Designing a nanobody against ribosomal protein uL14

Our target was large ribosomal subunit protein uL14 from Methanopyrus kandleri: MKAIKAKSPHAALPVGARLVCADNTGARELQIIAVKGYKGVRRRLPNAGIGDMVVCSVKEGTPDMRKEVVNAVIVRQRKEYRRPDGTRVKFEDNAAVIVTPDGAPRGSEIRGPVAKEAAERWPRIGSIASIIV

The starting nanobody, numbered sequentially and not by an antibody scheme, was: EVQLVESGGGLVQPGGSLRLSCAASGFVFSLYYMSWVRQAPGKGLEWVATISADGDKTYYVDSVKGRFTISRDNAKKSLYLQMNSLRAEDTAVYYCARISAYSDDPTDPNGLDHRGQGTLVTVSS

Predicted starting complex, target first:
Amino acid sequence: MKAIKAKSPHAALPVGARLVCADNTGARELQIIAVKGYKGVRRRLPNAGIGDMVVCSVKEGTPDMRKEVVNAVIVRQRKEYRRPDGTRVKFEDNAAVIVTPDGAPRGSEIRGPVAKEAAERWPRIGSIASIIV
Amino acid sequence: EVQLVESGGGLVQPGGSLRLSCAASGFVFSLYYMSWVRQAPGKGLEWVATISADGDKTYYVDSVKGRFTISRDNAKKSLYLQMNSLRAEDTAVYYCARISAYSDDPTDPNGLDHRGQGTLVTVSS
Repeated sequence: MKAIKAKSPHAALPVGARLVCADNTGARELQIIAVKGYKGVRRRLPNAGIGDMVVCSVKEGTPDMRKEVVNAVIVRQRKEYRRPDGTRVKFEDNAAVIVTPDGAPRGSEIRGPVAKEAAERWPRIGSIASIIV
Repeated sequence: EVQLVESGGGLVQPGGSLRLSCAASGFVFSLYYMSWVRQAPGKGLEWVATISADGDKTYYVDSVKGRFTISRDNAKKSLYLQMNSLRAEDTAVYYCARISAYSDDPTDPNGLDHRGQGTLVTVSS
């Protein structure tokens, strides 16, 4: 099964939103400063959701990480969304993992579940996820 | 403060070799793709090569493929460019550059957010 590009039907996190960093890179908290590939309707701020790649500043983490600007993929969101089969899903937090511009994870493991939409859009993230929901 | 300091330039005959080095400081080197770009006299910046943050992917402009090798040592926070089979058209100031997290294209010279002062490479026949 090959990865397919999917729209982000679940956009809930504007620029400025804070995310838990779910990987083991040394970052603990990220803040969204841009949404990559955002082409939606006219809005004051772009929104991001599960499976979107965002540019973030690192707000908490090891001292070396705290001022870095990184790419990350959103893997969990608190806002409930519906899947095409009618199932409703929400997560306990808003979380992302740090990636290269190609979507390859920087860390070696992900803490907690990864939404299936993110794992399908970014197979390399799926390959290191311990739980996909 | 981001600092990138190039070294290793000089005068070399066609067919010769040089190895450029770049010492990085003021940022987490291992998080960033890094590039070499060059500027020939009277010309704009040309992208030469890019290496991924872990060093597992490399990209080259067609004119240097097979002759130049980009590498990095994350423990030493250093970027390198091995240049073999040098030609007169390789004469330029070579810059070590960091790729912005905003960049979607590792080969786009407009995606750089910092570069050093450069080191001159002259290939004279």

Every structure was predicted and every change in binding computed from those structures, not measured.

We begin with F27H/A101M. In the binder, Phe27 of CDR1 only grazed target Glu68, while Ala101 of CDR3 sat against target Val69 and Val70 and made backbone hydrogen bonds to Lys36 and Asn71. In silico, this mutant underperformed the starting design, our baseline. No reliable binding pose emerged. Methionine may have been too long for the alanine's place, though either replacement could have been responsible.

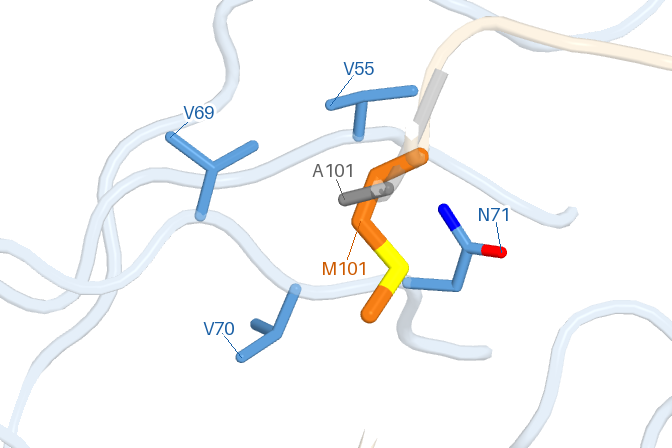
A101M is shown with the old side chain in gray, the new in orange, and target Val55, Val69, Val70 and Asn71 in blue. Here and below, any dashes link polar atoms that lie close in one sampled model; the text follows the consensus of the predictions, so the two can differ.

Next came V28R/S30W, both in CDR1. Binder Val28 had rested on target Asp64 and Glu68, with a backbone hydrogen bond to the latter, and the backbone of binder Ser30 had bonded to target Arg106. The pair underperformed in silico. The binder could not be placed with confidence, so crowding by the larger side chains was only a guess.

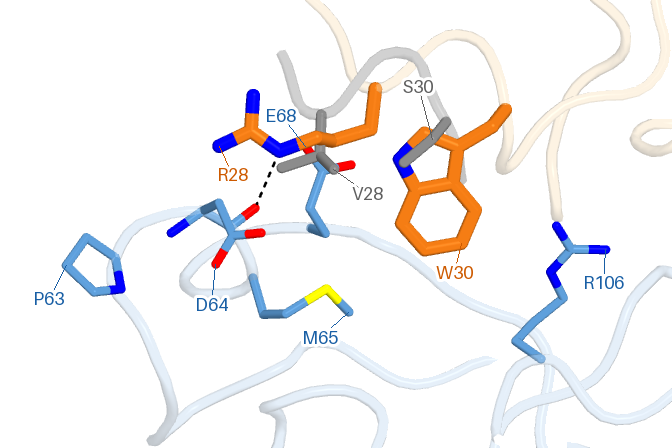
V28R/S30W appears with target Asp64, Met65, Glu68 and Arg106.

V28R/Y102F combined the same Val28 replacement with one in CDR3, where binder Tyr102 lay on target Ile33, Ala34 and Val55. The computed result was about level with the baseline, which stayed. Arg28 formed a salt bridge with target Asp64, bonded to the Thr25 backbone and touched Met65, which binder Leu31 no longer reached. Phe102 covered the same nonpolar patch, suggesting that the hydroxyl was dispensable.

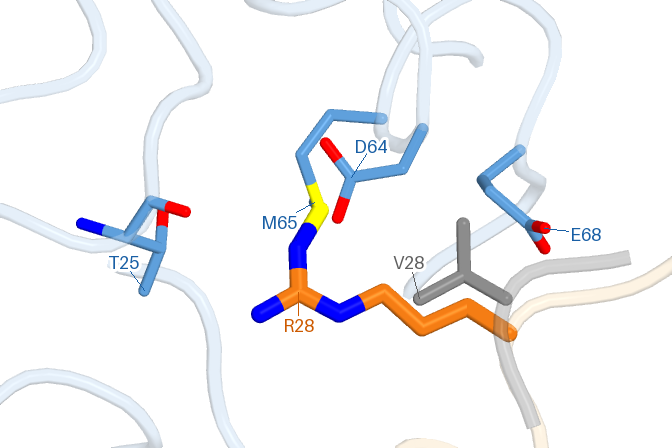
V28R is drawn with target Thr25, Asp64, Met65 and Glu68.

S103A changed a CDR3 serine whose backbone bonded to target Lys36. This mutant roughly matched the baseline in silico and was not kept. Alanine made the same bond, as you might expect of a contact that needed no side-chain hydroxyl.

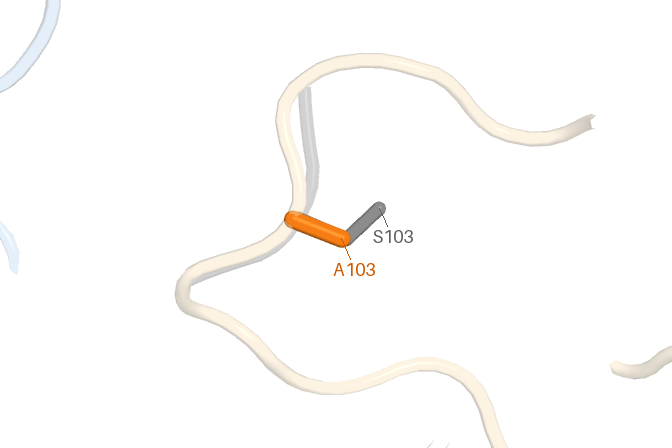
S103A is shown with no target residue near enough to draw.

In L31W/D54E, the binder's CDR1 leucine had leaned on target Met65 and Glu68, and its CDR2 aspartate had formed a salt bridge with target Arg106. The mutant underperformed in silico and gave no trustworthy pose. Since glutamate preserved the charge, added size at either position was a plausible cause.

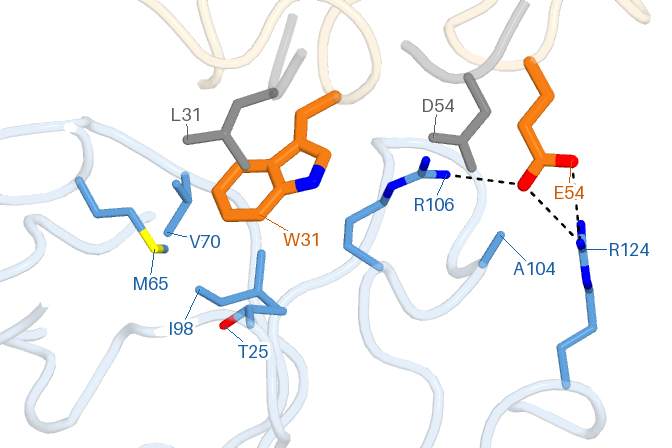
L31W/D54E appears with target Met65, Val70, Ile98 and Arg106.

Now consider Y33Q/A101Y. Binder Tyr33, in CDR1, had lain against target Pro101 and hydrogen-bonded to Asp102, while binder Ala101 adjoined target Val69 and Val70. Here the mutant underperformed by a wide margin in silico. There was no dependable pose to inspect, but removing one ring may have cost packing, and adding another at 101 may have obstructed the backbone's approach.

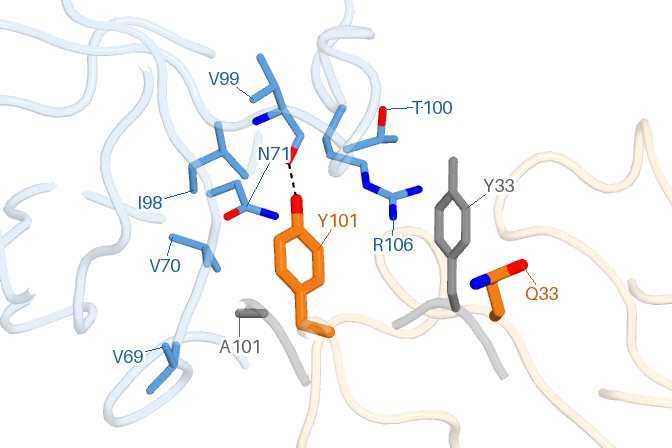
Y33Q/A101Y is shown with target Val69, Val70, Asn71 and Thr100.

L31V/S103M shortened the binder leucine that touched target Met65 and Glu68, and put a long side chain where the binder's backbone bonded to target Lys36. In silico, it heavily underperformed the baseline. The predicted arrangement was too uncertain for contacts to explain the loss.

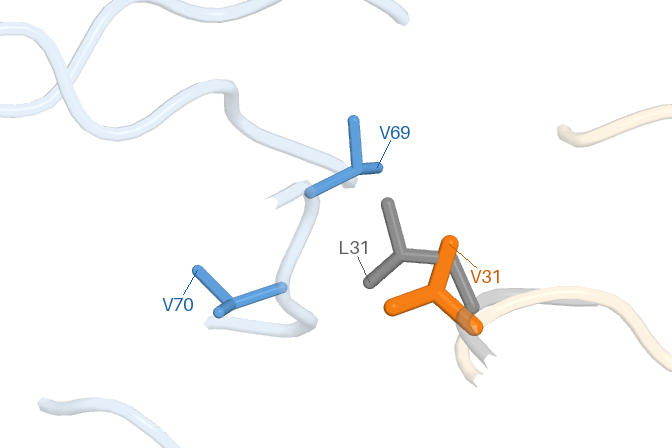
L31V appears near target Val69 and Val70, with the old binder laid onto the new pose.

V28T/S30N returned to the binder valine beside target Asp64 and Glu68 and the serine bonded to target Arg106. The prediction was roughly a tie, so the baseline stood. Thr28 added hydrogen bonds to target Glu68 and the Asp64 backbone, and Asn30 bonded to Arg106. However, binder Leu31 lost its packing and binder Asp54 its salt bridge, so gains and losses may have cancelled.

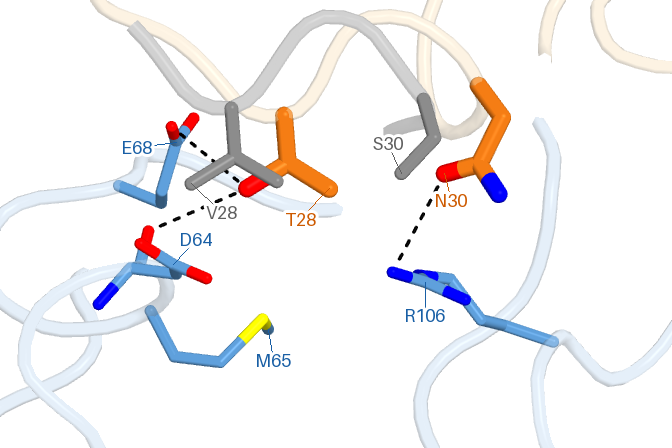
V28T/S30N is drawn with target Asp64, Met65, Glu68 and Arg106.

Y33F removed just the hydroxyl from the binder ring that lay on target Pro101 and bonded to Asp102. This mutant outperformed the starting design in silico and became the baseline. Phe33 packed against both target residues, although binder Leu31 lost touch with target Met65. A hydroxyl must give up water to enter an interface, and perhaps this one's hydrogen bond had not repaid that cost.

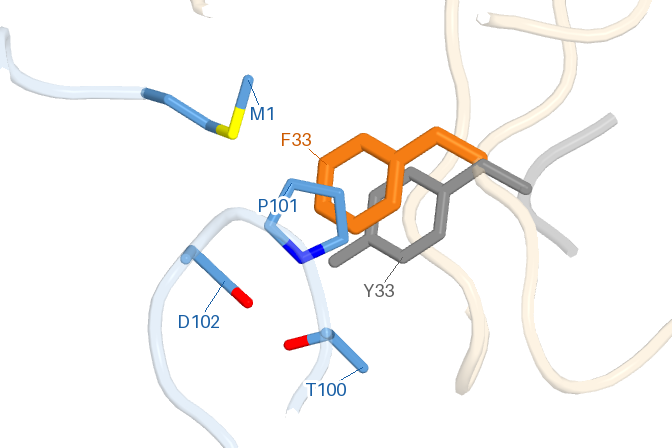
Y33F is shown with target Met1, Thr100, Pro101 and Asp102.

On that background came L31R/A101M. Binder Leu31 now touched target Glu68 and Arg106, and binder Ala101 sat on target Val69 with its backbone bonds intact. The mutant greatly underperformed in silico, with no credible pose. Arginine might have been repelled by target Arg106, and bulk at 101 was again a suspect.

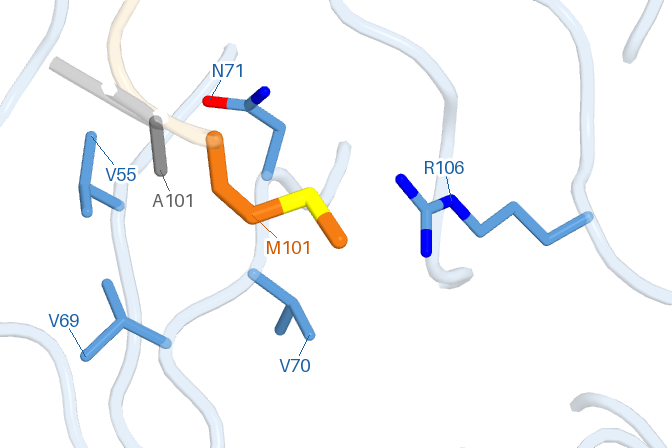
A101M appears with target Val55, Val69, Val70, Asn71 and Arg106.

D54Q put a neutral amide in place of the binder aspartate paired with target Arg106. It underperformed the baseline in silico. The salt bridge disappeared, Gln54 merely brushed target Thr100 and Ala104, and some CDR1 packing was lost. Because this replacement came alone, it offered more direct evidence that a short, negative side chain suited the spot.

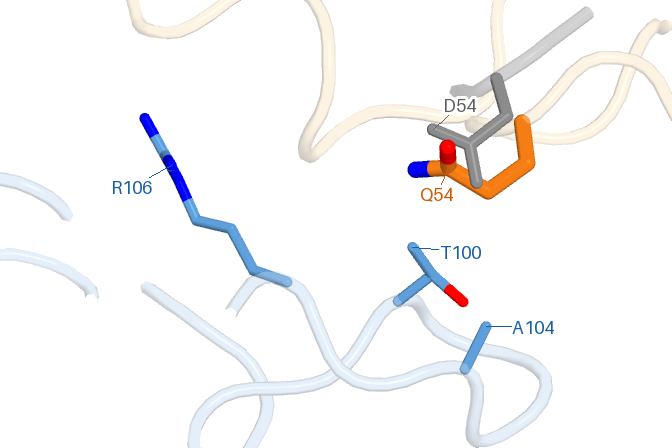
D54Q is drawn with target Thr100, Ala104 and Arg106.

S30N/I99Q involved binder Ser30, by now only lightly touching target Arg106, and Ile99 of CDR3, which had no consistent target contact. The mutant outperformed the baseline by a large margin in silico, and both replacements were carried forward. Asn30 made a backbone hydrogen bond to Arg106, while Gln99 still had no regular partner on the target. That hardly explained so large a gain. An effect on loop shape was possible, but neither replacement was tried alone, and S30N had earlier been part of a tie.

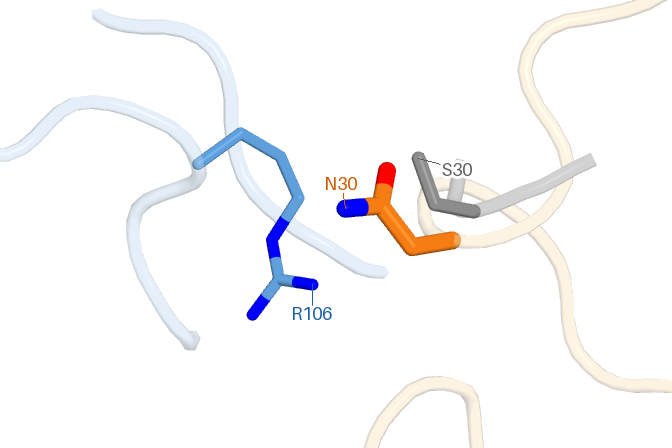
S30N is shown beside target Arg106.

With V28N/N30Q, the old binder residues had made backbone bonds to target Glu68 and Arg106 respectively, and the valine had also pressed against Glu68. In silico, the mutant sharply underperformed the new baseline. Yet both bonds survived, Asn28 added hydrogen bonds to target Asp64 and Glu68, and salt bridges appeared elsewhere. The contacts did not account for this result, a reminder that more polar contacts need not mean stronger predicted binding.

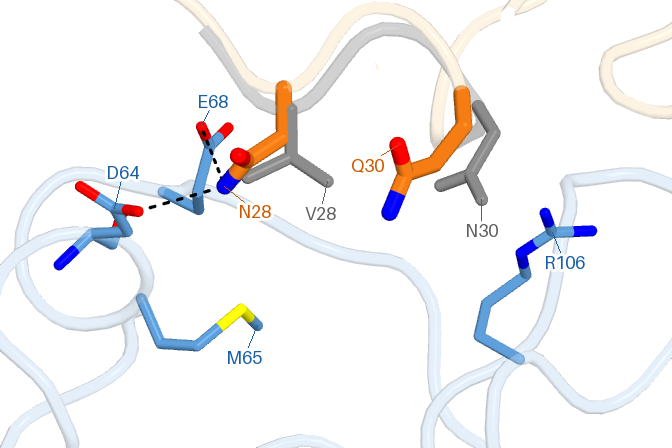
V28N/N30Q appears with target Asp64, Met65, Glu68 and Arg106.

L31Y/D54W placed aromatic rings at binder Leu31, which had touched target Glu68 and Arg106, and binder Asp54, the charged partner of that arginine. This combination underperformed severely in silico. No pose was convincing, but tryptophan could not have supplied the salt bridge, and both rings may have crowded the site.

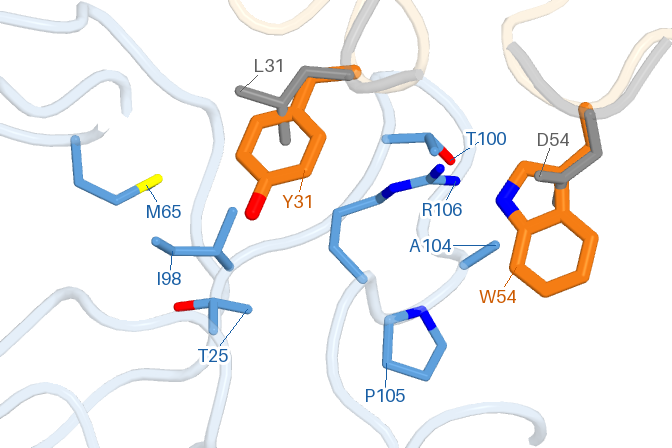
L31Y/D54W is drawn with target Met65, Ile98, Thr100 and Arg106.

Then came F33R/A53T. Binder Phe33 had covered target Pro101 and Asp102, and Ala53 of CDR2 had rested on target Thr100. The calculation had this mutant strongly underperforming. Arg33 still touched Pro101 but formed no salt bridge with Asp102. Thr53 hydrogen-bonded to target Arg106, while binder Leu31 lost that arginine and binder Asp56 lost a salt bridge to target Arg124. Either the missing ring or these rearrangements could have been costly.

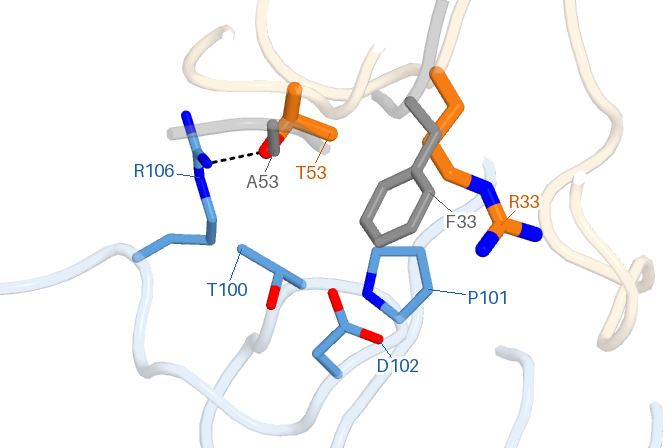
F33R/A53T is shown with target Thr100, Pro101, Asp102 and Arg106.

Y32I/F33H changed neighbouring CDR1 rings: Tyr32, which had both packed against and hydrogen-bonded to target Glu68, and Phe33, on target Pro101 and Asp102. The mutant fell far short, underperforming the baseline in silico. His33 touched Pro101 and bonded to Asp102, but Ile32 made no lasting contact, and binder Val28 and Leu31 also lost interactions with Glu68. The loosened hold on that glutamate was a likely contributor, though the more polar ring at 33 may have mattered too.

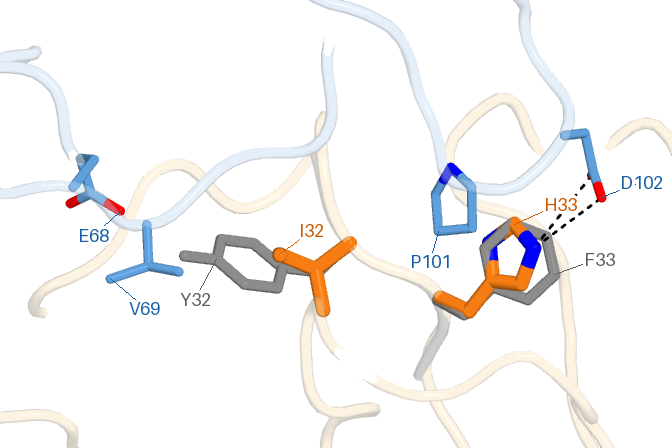
Y32I/F33H appears with target Glu68, Val69, Pro101 and Asp102.

F33Y/Y102S restored the hydroxyl to the binder ring on target Pro101 and Asp102, and removed the CDR3 ring from target Ile33, Ala34 and Val55. In silico, it underperformed. Binder Tyr33 kept only Pro101, Ser102 kept only Val55, and binder Ser103 lost its bond to target Lys36. Undoing an earlier gain and uncovering a nonpolar patch could both have contributed.

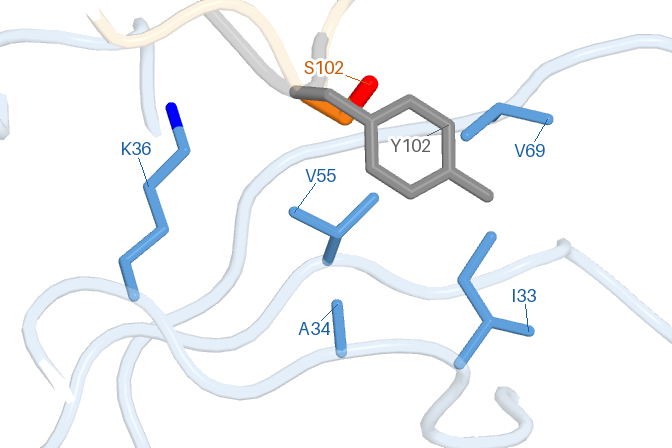
Y102S is drawn with target Ile33, Ala34, Lys36 and Val55.

Y102F/D104I altered the binder tyrosine on that same patch, together with Asp104 of CDR3, which had no persistent target contact in this baseline. The mutant outperformed the baseline in silico and replaced it. Phe102 retained target Ile33, Ala34 and Val55, while Ile104 just skimmed target Lys36 and Gly37. A less polar loop may have shed water more easily. Y102F had earlier been part of a tie, which hinted at a role for Ile104 without isolating it.

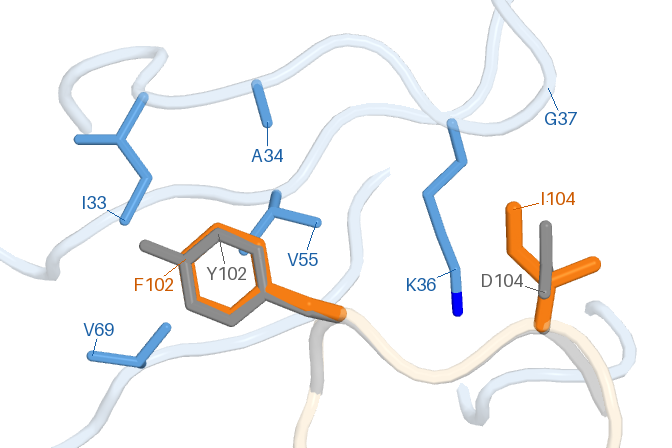
Y102F/D104I is shown with target Ile33, Ala34, Lys36, Gly37 and Val55.

The best design overall therefore carried S30N/Y33F/I99Q/Y102F/D104I. It far outperformed the starting nanobody in silico, with a confidently predicted interface, and its sequence was: EVQLVESGGGLVQPGGSLRLSCAASGFVFNLYFMSWVRQAPGKGLEWVATISADGDKTYYVDSVKGRFTISRDNAKKSLYLQMNSLRAEDTAVYYCARQSAFSIDPTDPNGLDHRGQGTLVTVSS

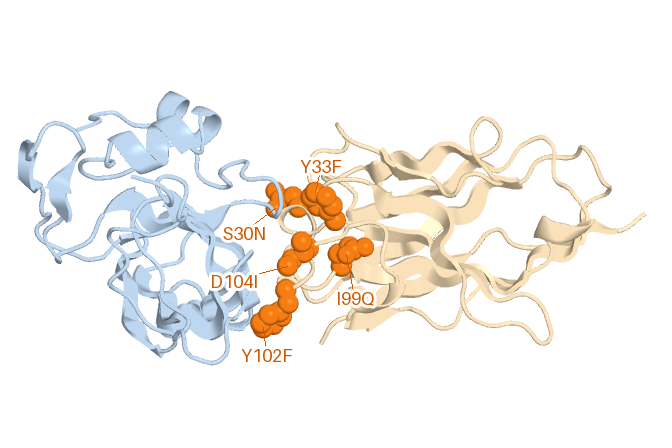
The whole final complex shows the target in pale blue, the binder in pale orange, and side chains that differ from the start as orange spheres.

So what did this target want from a binder? The predictions favored aromatic rings at binder position 33, against target Pro101 and Asp102, and at 102, on target Ile33, Ala34 and Val55. Phenylalanine was preferred at 33, whereas either phenylalanine or tyrosine covered the patch at 102. They also favored keeping binder Val28, Leu31 and Tyr32 around target Glu68, and binder Asp54 paired with target Arg106. Binder Lys57 retained its salt bridge to target Asp102, and small residues at 101 and 103 supplied backbone bonds to target Lys36, with Ala101 also reaching Asn71. Binder Asn30, Gln99 and Ile104 were favored only as members of pairs.

The predictions argued against removing the charge at binder position 54. Less certainly, because those replacements came with others, they disfavored bulk at 101, replacing Leu31, and giving up the tyrosine or phenylalanine rings at 32, 33 and 102.